Mutational analysis of a nanobody designed against an Algimonas DUF3240 family protein

The target, a DUF3240 family protein from Algimonas, is modelled with this sequence: MFSNATKLTVIAERLLQDRLIDMLYAGGAKGHTLFDGSGKGEHGDRVGDRASVIHDFTIVQIDAVFGKDHQARKVAEEIAEDVFIDYAGIVYLSPVEVIRAKRF

The starting nanobody, numbered sequentially rather than by an antibody scheme, is: QVQLVESGGGLVQAEGSLRLSCLVSGDLFSEHSTGWYRQAPGKQREFVARITKDGTTKYADSVRGRFTISKDNSKKTLYLQMGSLQPEDTAVYYCRLNSPRVYWGQGTQVTVSS

This is the structural model for those sequences.
Amino acid sequence: MFSNATKLTVIAERLLQDRLIDMLYAGGAKGHTLFDGSGKGEHGDRVGDRASVIHDFTIVQIDAVFGKDHQARKVAEEIAEDVFIDYAGIVYLSPVEVIRAKRF
Amino acid sequence: QVQLVESGGGLVQAEGSLRLSCLVSGDLFSEHSTGWYRQAPGKQREFVARITKDGTTKYADSVRGRFTISKDNSKKTLYLQMGSLQPEDTAVYYCRLNSPRVYWGQGTQVTVSS
Repeated sequence: MFSNATKLTVIAERLLQDRLIDMLYAGGAKGHTLFDGSGKGEHGDRVGDRASVIHDFTIVQIDAVFGKDHQARKVAEEIAEDVFIDYAGIVYLSPVEVIRAKRF
Repeated sequence: QVQLVESGGGLVQAEGSLRLSCLVSGDLFSEHSTGWYRQAPGKQREFVARITKDGTTKYADSVRGRFTISKDNSKKTLYLQMGSLQPEDTAVYYCRLNSPRVYWGQGTQVTVSS
């Protein structure tokens, strides 16, 4: 019923978005979910609540689930070595259990 | 907008030396890591060396001790001093700018004869 998988999460500046997505797919990701932290969850849509605009950085979170843990680890290491040498950000892995209804 | 131009390649005898240069146009050079990659015929492009904006270096194991990466911010130029060259160092050498969008040079051929 459940399959074991590894979710990779990377949080970084938005201007790295396309590069990070390319790295995920080159590493074997079959899809991703993008969360636009500062641009979507801010203030601008909440009249009367003036939330602080994050002027210094626009942040994105990208999640990708890998069926093979070693693929996720390799991509995470590549991001840390190649991207985070110059840019602020974090990448981490989470063990997950997944259900795909059409597989059953 | 951003251009990287390699130079200094050529034919050199084994055990010889060569210095590659990469001129980076625009204002991005001093704020980002830069590096050298190489691609031999029929092989994948491989990492050679990189230098961060604050001067920290890293080398591939195959070139450690023989190659030295350096840069001159005032000239917007990245260098690769290659010593003790061997035939297996024969490749097209590319410079790379590690800005958010990655930029590559067109490459310079290095050929090491025995």

However plausible they seem, the structures and binding effects described here are computed predictions, not measurements.

The first variant, R50I+N98K, has a severely compromised predicted affinity. In the starting design, Arg50 of CDR2 rests against target Ile85. Asn98 of CDR3 hydrogen bonds to target Arg19, Asp86 and the backbone of Asp82, while its own backbone bonds to target Tyr87. The variant cannot be placed reliably on the target. Lysine lacks the amide's ability to both donate and accept hydrogen bonds, but either mutation could be responsible, and the starting sequence remains the working design.

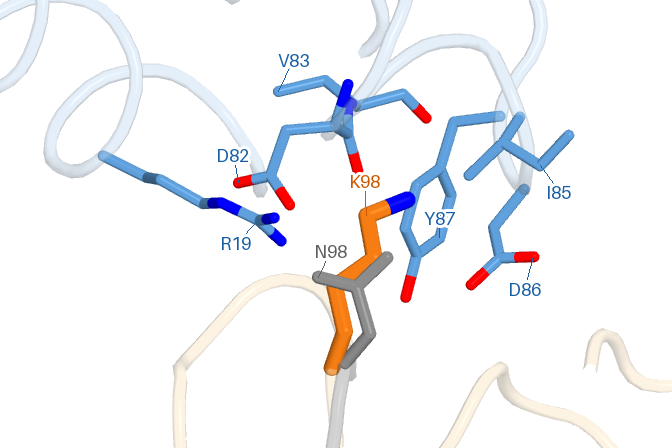
N98K laid onto the earlier pose near target Arg19, Asp82, Asp86 and Tyr87, with the old side chain gray, the new one orange and target residues blue. Dashes in these pictures mark polar contacts in a single prediction; some don't hold up in repeat predictions, and the text doesn't count them.

Relative to the working design, S99A+V102P seems to favor complex formation in the model. Both CDR3 positions keep their contacts with Arg19, on a target helix: residue 99 through a backbone hydrogen bond, which needs no serine hydroxyl, and residue 102 through packing. The contacts therefore do not explain the gain. Proline may stiffen the loop in a useful shape, although neither mutation can be credited alone. Both are carried forward.

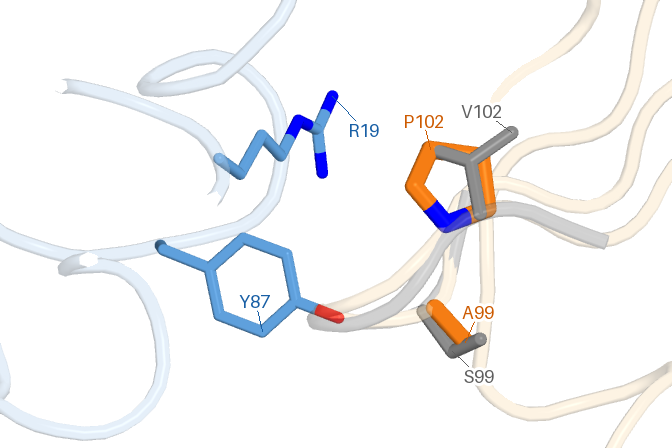
S99A+V102P beside target Arg19 and Tyr87.

Per the model, R50Y probably impairs recognition of the target. Tyrosine lies against target Ile85 as arginine did, but the salt bridge between binder Lys58 and target Glu81 disappears. The ring may disturb that pairing, and the mutation also removes a positive charge from an acidic neighborhood.

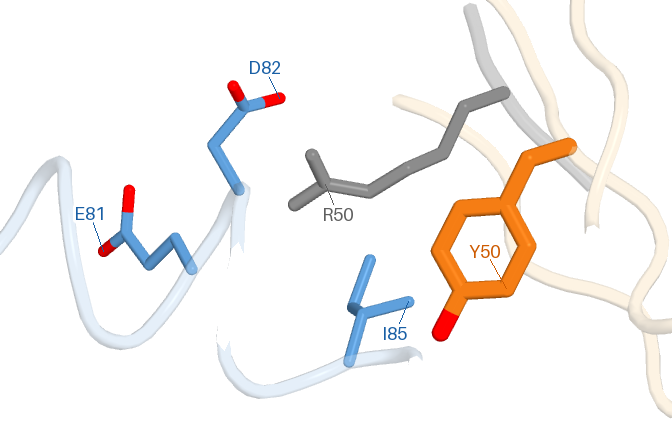
R50Y with target Glu81, Asp82 and Ile85.

The predicted interface of R50E is likely far worse than that of the working design. Arginine's contact with target Ile85 gives way to a complex with no dependable arrangement. Glutamate reverses the charge near target Glu81 and Asp82, so repulsion is a reasonable explanation, and would account for a greater loss than with neutral tyrosine.

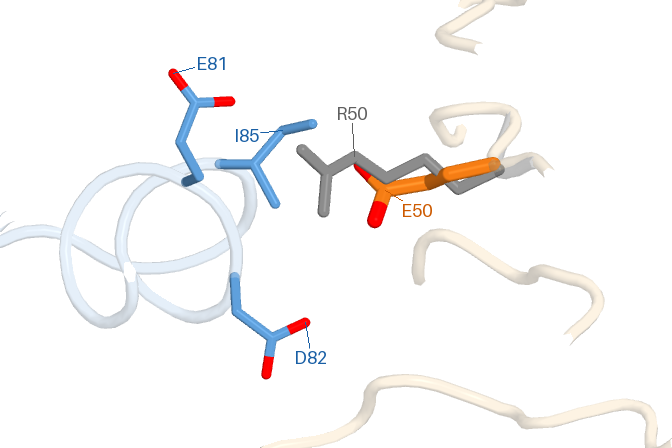
R50E superimposed on the earlier pose, near target Glu81, Asp82 and Ile85.

Against the working design, S33N+R50L likely loses heavily on predicted binding. Ser33 of CDR1 normally holds Asp86, in a target loop, through both its hydroxyl and its backbone. Asparagine may be too long for that geometry, while leucine at 50 offers target Ile85 a hydrophobic partner but gives up the charge. No convincing complex forms, and the two effects cannot be separated.

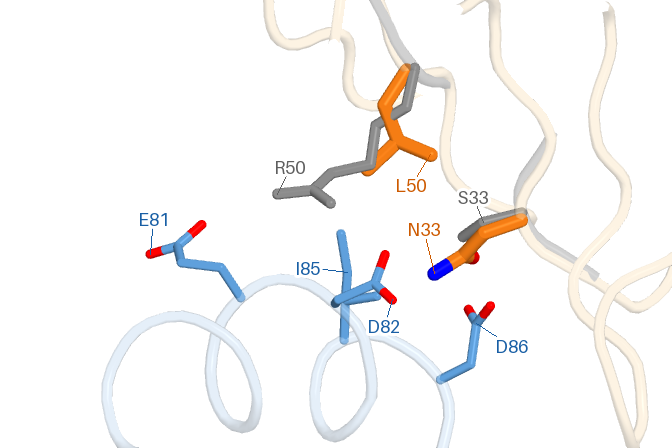
S33N+R50L placed on the earlier pose, with target Glu81, Asp82, Ile85 and Asp86.

Predicted affinity falls sharply with N98Y. The model no longer settles on a binding mode, and here the mutation at 98 acts alone. Asparagine links target Arg19 to the stretch from Asp82 to Tyr87, and a bulky aromatic ring probably cannot fit the same space or reproduce those hydrogen bonds.

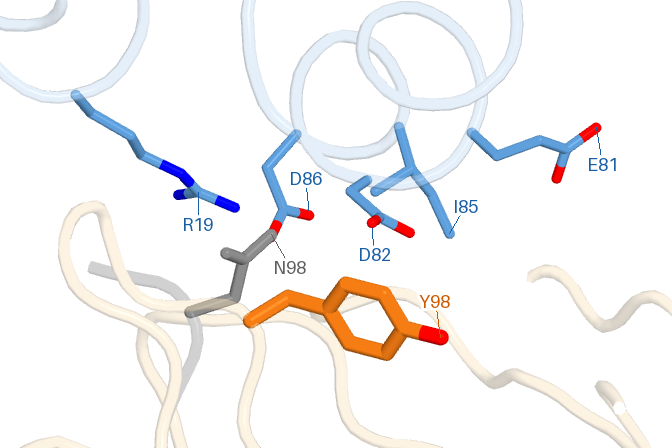
N98Y among target Arg19, Glu81, Asp82, Ile85 and Asp86.

S33D seems to strongly disfavor complex formation in the calculation, leaving the nanobody's position uncertain. Serine can donate a hydrogen bond to the carboxylate of target Asp86. Aspartate ordinarily cannot, and would bring two negative charges together, which plausibly explains the loss.

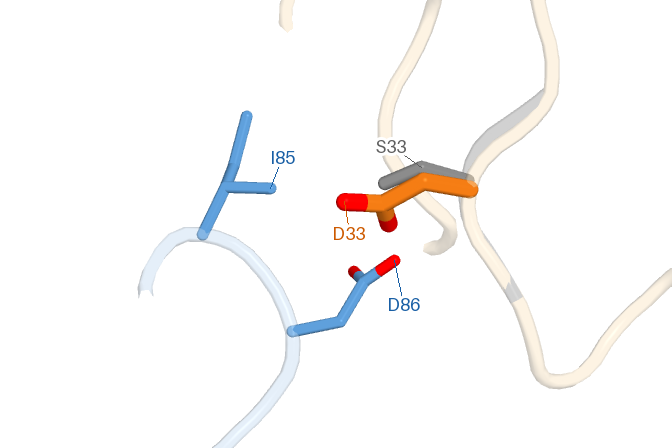
S33D overlaid on the earlier pose beside target Ile85 and Asp86.

According to the model, P102W probably impairs recognition severely. Proline sits compactly against target Arg19, whereas the tryptophan variant finds no reliable orientation. An indole can stack on arginine in other settings, but here it may be too large, and any loop restraint supplied by proline is gone.

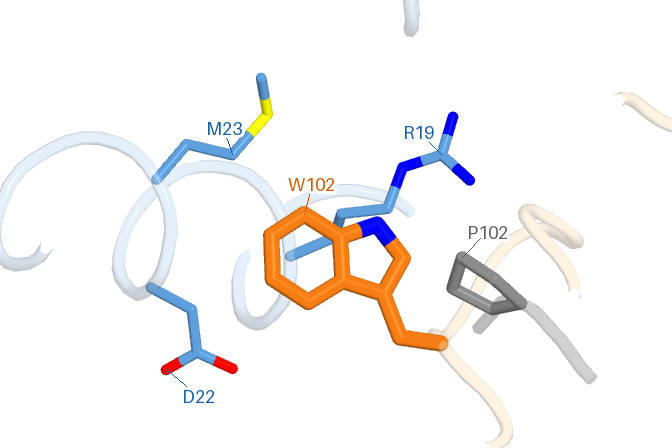
P102W next to target Arg19, Asp22 and Met23.

For R50W+A99W, the computed interface is likely much poorer than that of the working design. Neither the packing of Arg50 on target Ile85 nor the backbone bond from Ala99 to target Arg19 can be followed into the variant, because its placement is unresolved. Two large rings may crowd the interface, though either might suffice.

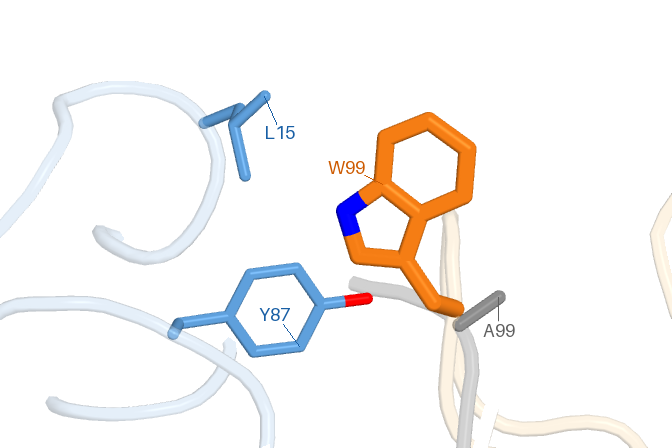
A99W set onto the earlier pose, near target Leu15 and Tyr87.

H32V likely wins on predicted binding against the working design. This CDR1 position trades histidine's hydrogen bond to target Tyr87 for valine's packing against target Asp86, and Arg101 of CDR3 gains contact with target Asp18. The compact side chain may let the nanobody seat more closely, with a benefit that extends to another loop. H32V joins S99A and V102P in the working design.

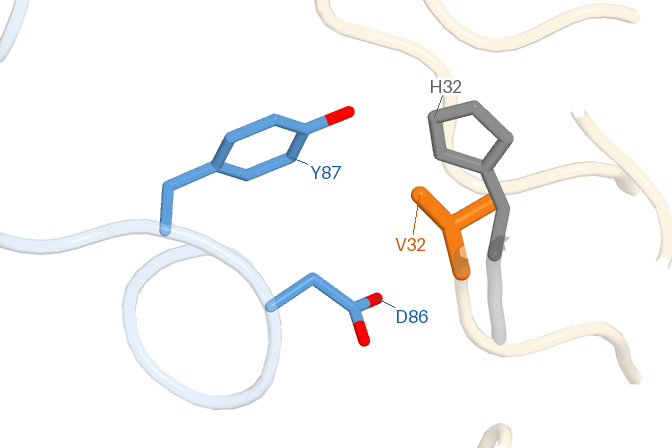
H32V against target Asp86 and Tyr87.

The expected affinity of V32H+P102I is greatly reduced. Histidine leaves target Asp86 to bond with and lie against target Tyr87, and isoleucine still touches target Arg19. Elsewhere, binder Thr52 loses target Ile85, Pro100 loses a backbone hydrogen bond to target Arg19, and Arg101 loses target Asp18. Restoring histidine alone would only undo the preceding gain, so the larger drop suggests that isoleucine also carries a cost.

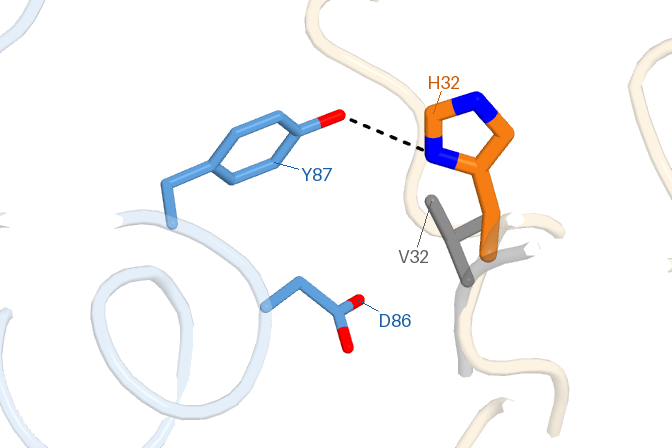
V32H with target Asp86 and Tyr87.

Relative to the working design, P102S appears to disfavor the modelled complex markedly. Serine only grazes target Arg19, and the contact between binder Arg101 and target Asp18 is lost. This single mutation supports a role for proline itself, probably as both a packing surface and a restraint on the adjacent residue.

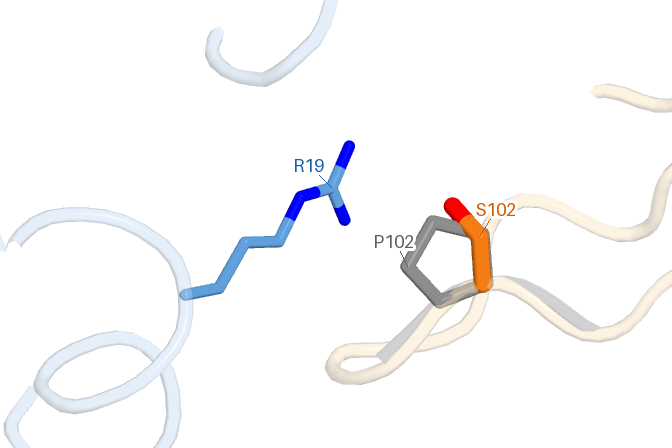
P102S near target Arg19, with the previous binder laid onto the new pose.

Recognition is probably much impaired by S33Y+P102E, per the model, which finds no credible docking arrangement. The mutations replace the small hydroxyl that bonds to target Asp86 and the ring that packs on target Arg19. Glutamate could in principle pair with that arginine, but any such attraction does not rescue the combination, and the share of each mutation is unknown.

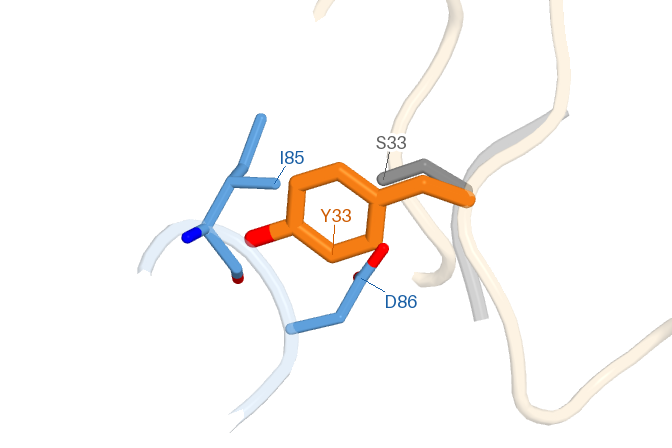
S33Y mapped onto the earlier pose beside target Ile85 and Asp86.

With K58E, the predicted interface is likely worse than that of the working design. Lys58 of CDR2 forms a salt bridge with Glu81 on a target helix, whereas glutamate makes no lasting contact, as expected for like charges. Binder Arg50 gains a salt bridge to target Asp82, but this apparently does not compensate, and the links from binder Pro100 to target Arg19 and from binder Arg101 to target Asp18 are also lost.

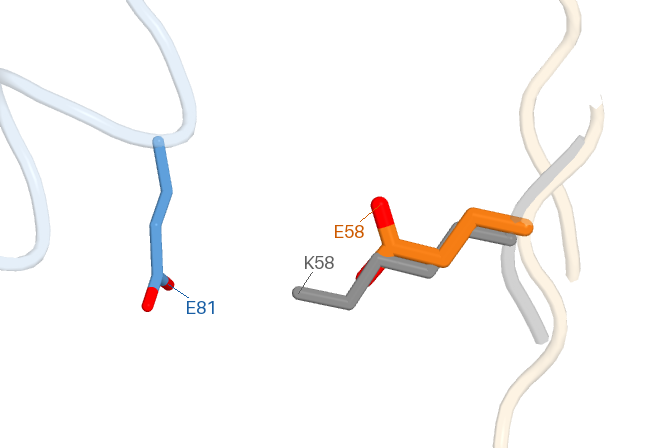
K58E and target Glu81.

K58P+A99W likely loses to the working design by a wide margin in predicted binding, and its position on the target is undetermined. Proline cannot replace the salt bridge to target Glu81 and may distort the backbone. Tryptophan may crowd the spot where the Ala99 backbone meets target Arg19. Both variants containing Trp99 fare badly, but neither isolates it.

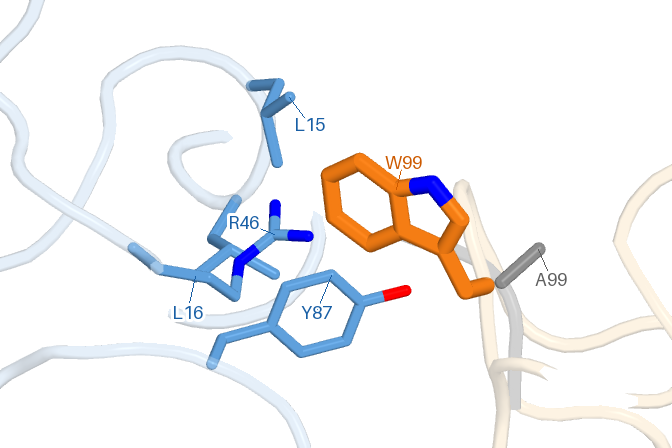
A99W transferred onto the earlier pose, with target Leu15, Leu16, Arg46 and Tyr87.

Computed affinity is heavily compromised for R50H+P102A. Histidine preserves the packing on target Ile85, though it is shorter than arginine and mostly neutral. Alanine scarcely reaches target Arg19, and binder Arg101 again parts from target Asp18. The resemblance to P102S suggests that losing proline could explain much of the decline, without excluding a cost at 50.

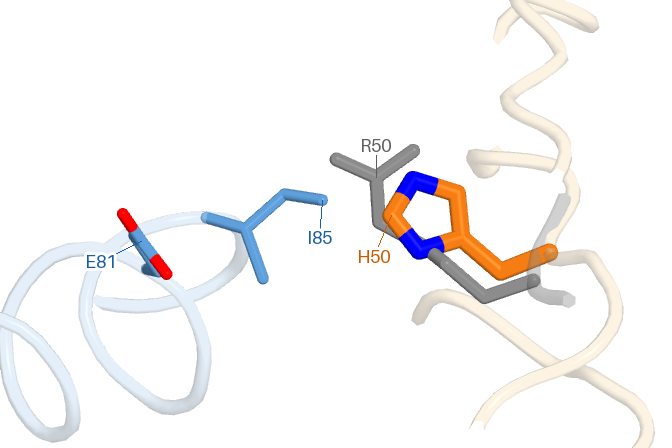
R50H alongside target Glu81 and Ile85.

Compared with the working design, R50Y+A99L seems to disfavor complex formation greatly in the model. Tyr50 still packs on target Ile85, and Leu99 keeps the backbone bond to target Arg19, yet binder Pro100 loses its bond to that arginine and Arg101 loses target Asp18. Leucine may displace the CDR3 loop. R50Y alone was less damaging, but it was examined before H32V was adopted, so the comparison is only suggestive.

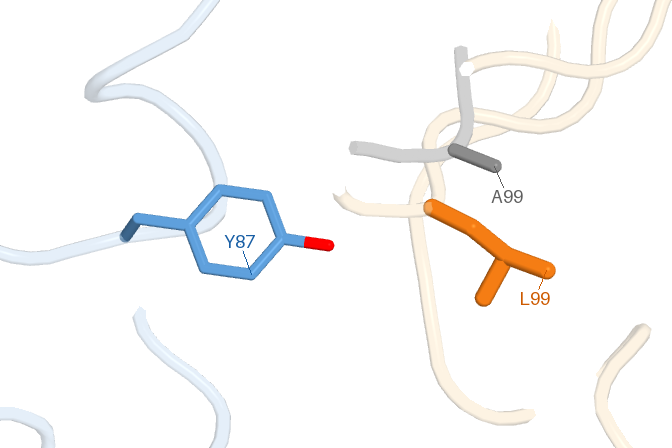
A99L beside target Tyr87.

By the model's account, N98R probably impairs recognition profoundly, and no trustworthy complex emerges. Arginine might appear suited to target Asp82 and Asp86, but it is much longer than asparagine and would bring positive charge toward target Arg19. Together with the tyrosine and lysine variants, this suggests that the site needs the size and hydrogen bonding pattern of a short amide.

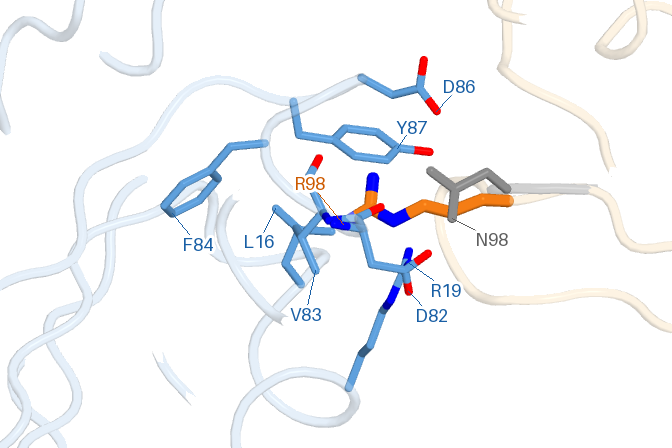
N98R laid onto the earlier pose amid target Arg19, Asp82, Asp86 and Tyr87.

The predicted interface of S33T is likely about equal to that of the working design. Threonine retains both the side-chain and backbone hydrogen bonds to target Asp86, consistent with a need for a small hydroxyl-bearing residue. The extra methyl group brings no evident benefit, and serine is kept.

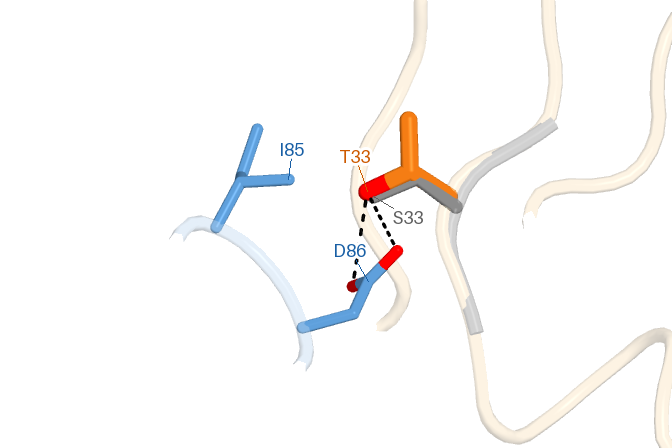
S33T with target Ile85 and Asp86.

The best design overall is therefore H32V+S99A+V102P, which has a confidently modelled interface and is predicted to bind far better than the starting nanobody. Its sequence is: QVQLVESGGGLVQAEGSLRLSCLVSGDLFSEVSTGWYRQAPGKQREFVARITKDGTTKYADSVRGRFTISKDNSKKTLYLQMGSLQPEDTAVYYCRLNAPRPYWGQGTQVTVSS

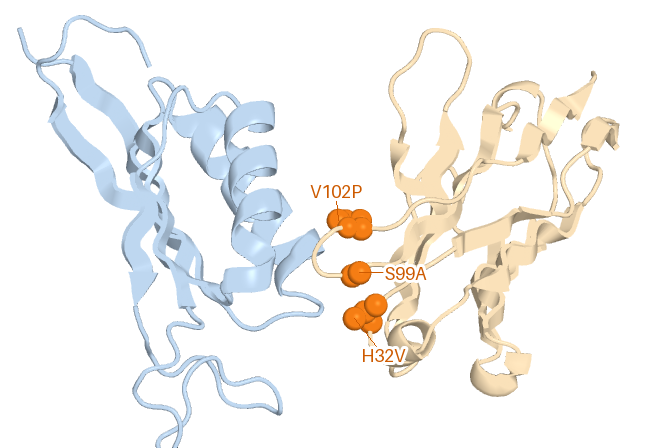
The final complex, with the target pale blue, the nanobody pale orange and the side chains that differ from the start as orange spheres.

The predictions favor a binder that engages both the target loop from Ile85 to Tyr87 and the helical residues nearby. Binder Asn98 sits at the center, bonding to target Arg19, Asp82, Asp86 and Tyr87. Target Asp86 is best served by serine or threonine at 33 and a compact valine at 32. Along the helix bearing target Leu15, Asp18 and Arg19, the favored CDR3 has a small residue at 99, Pro100 packing on target Leu15 and Tyr87, Arg101 forming a salt bridge with target Asp18, and Pro102 resting on target Arg19.

The acidic pair of the target, Glu81 and Asp82, is matched by binder Lys58 and Arg96, the latter despite its proximity to target Arg19. Binder Arg50 and Thr52 cover target Ile85, and no variant replacing Arg50 matches the design it came from. The predictions argue against acidic residues at 33, 50 or 58, long or aromatic side chains at 98, and giving up proline at 102. They also caution against bulk at 33 and 99, although that evidence comes only from paired mutations.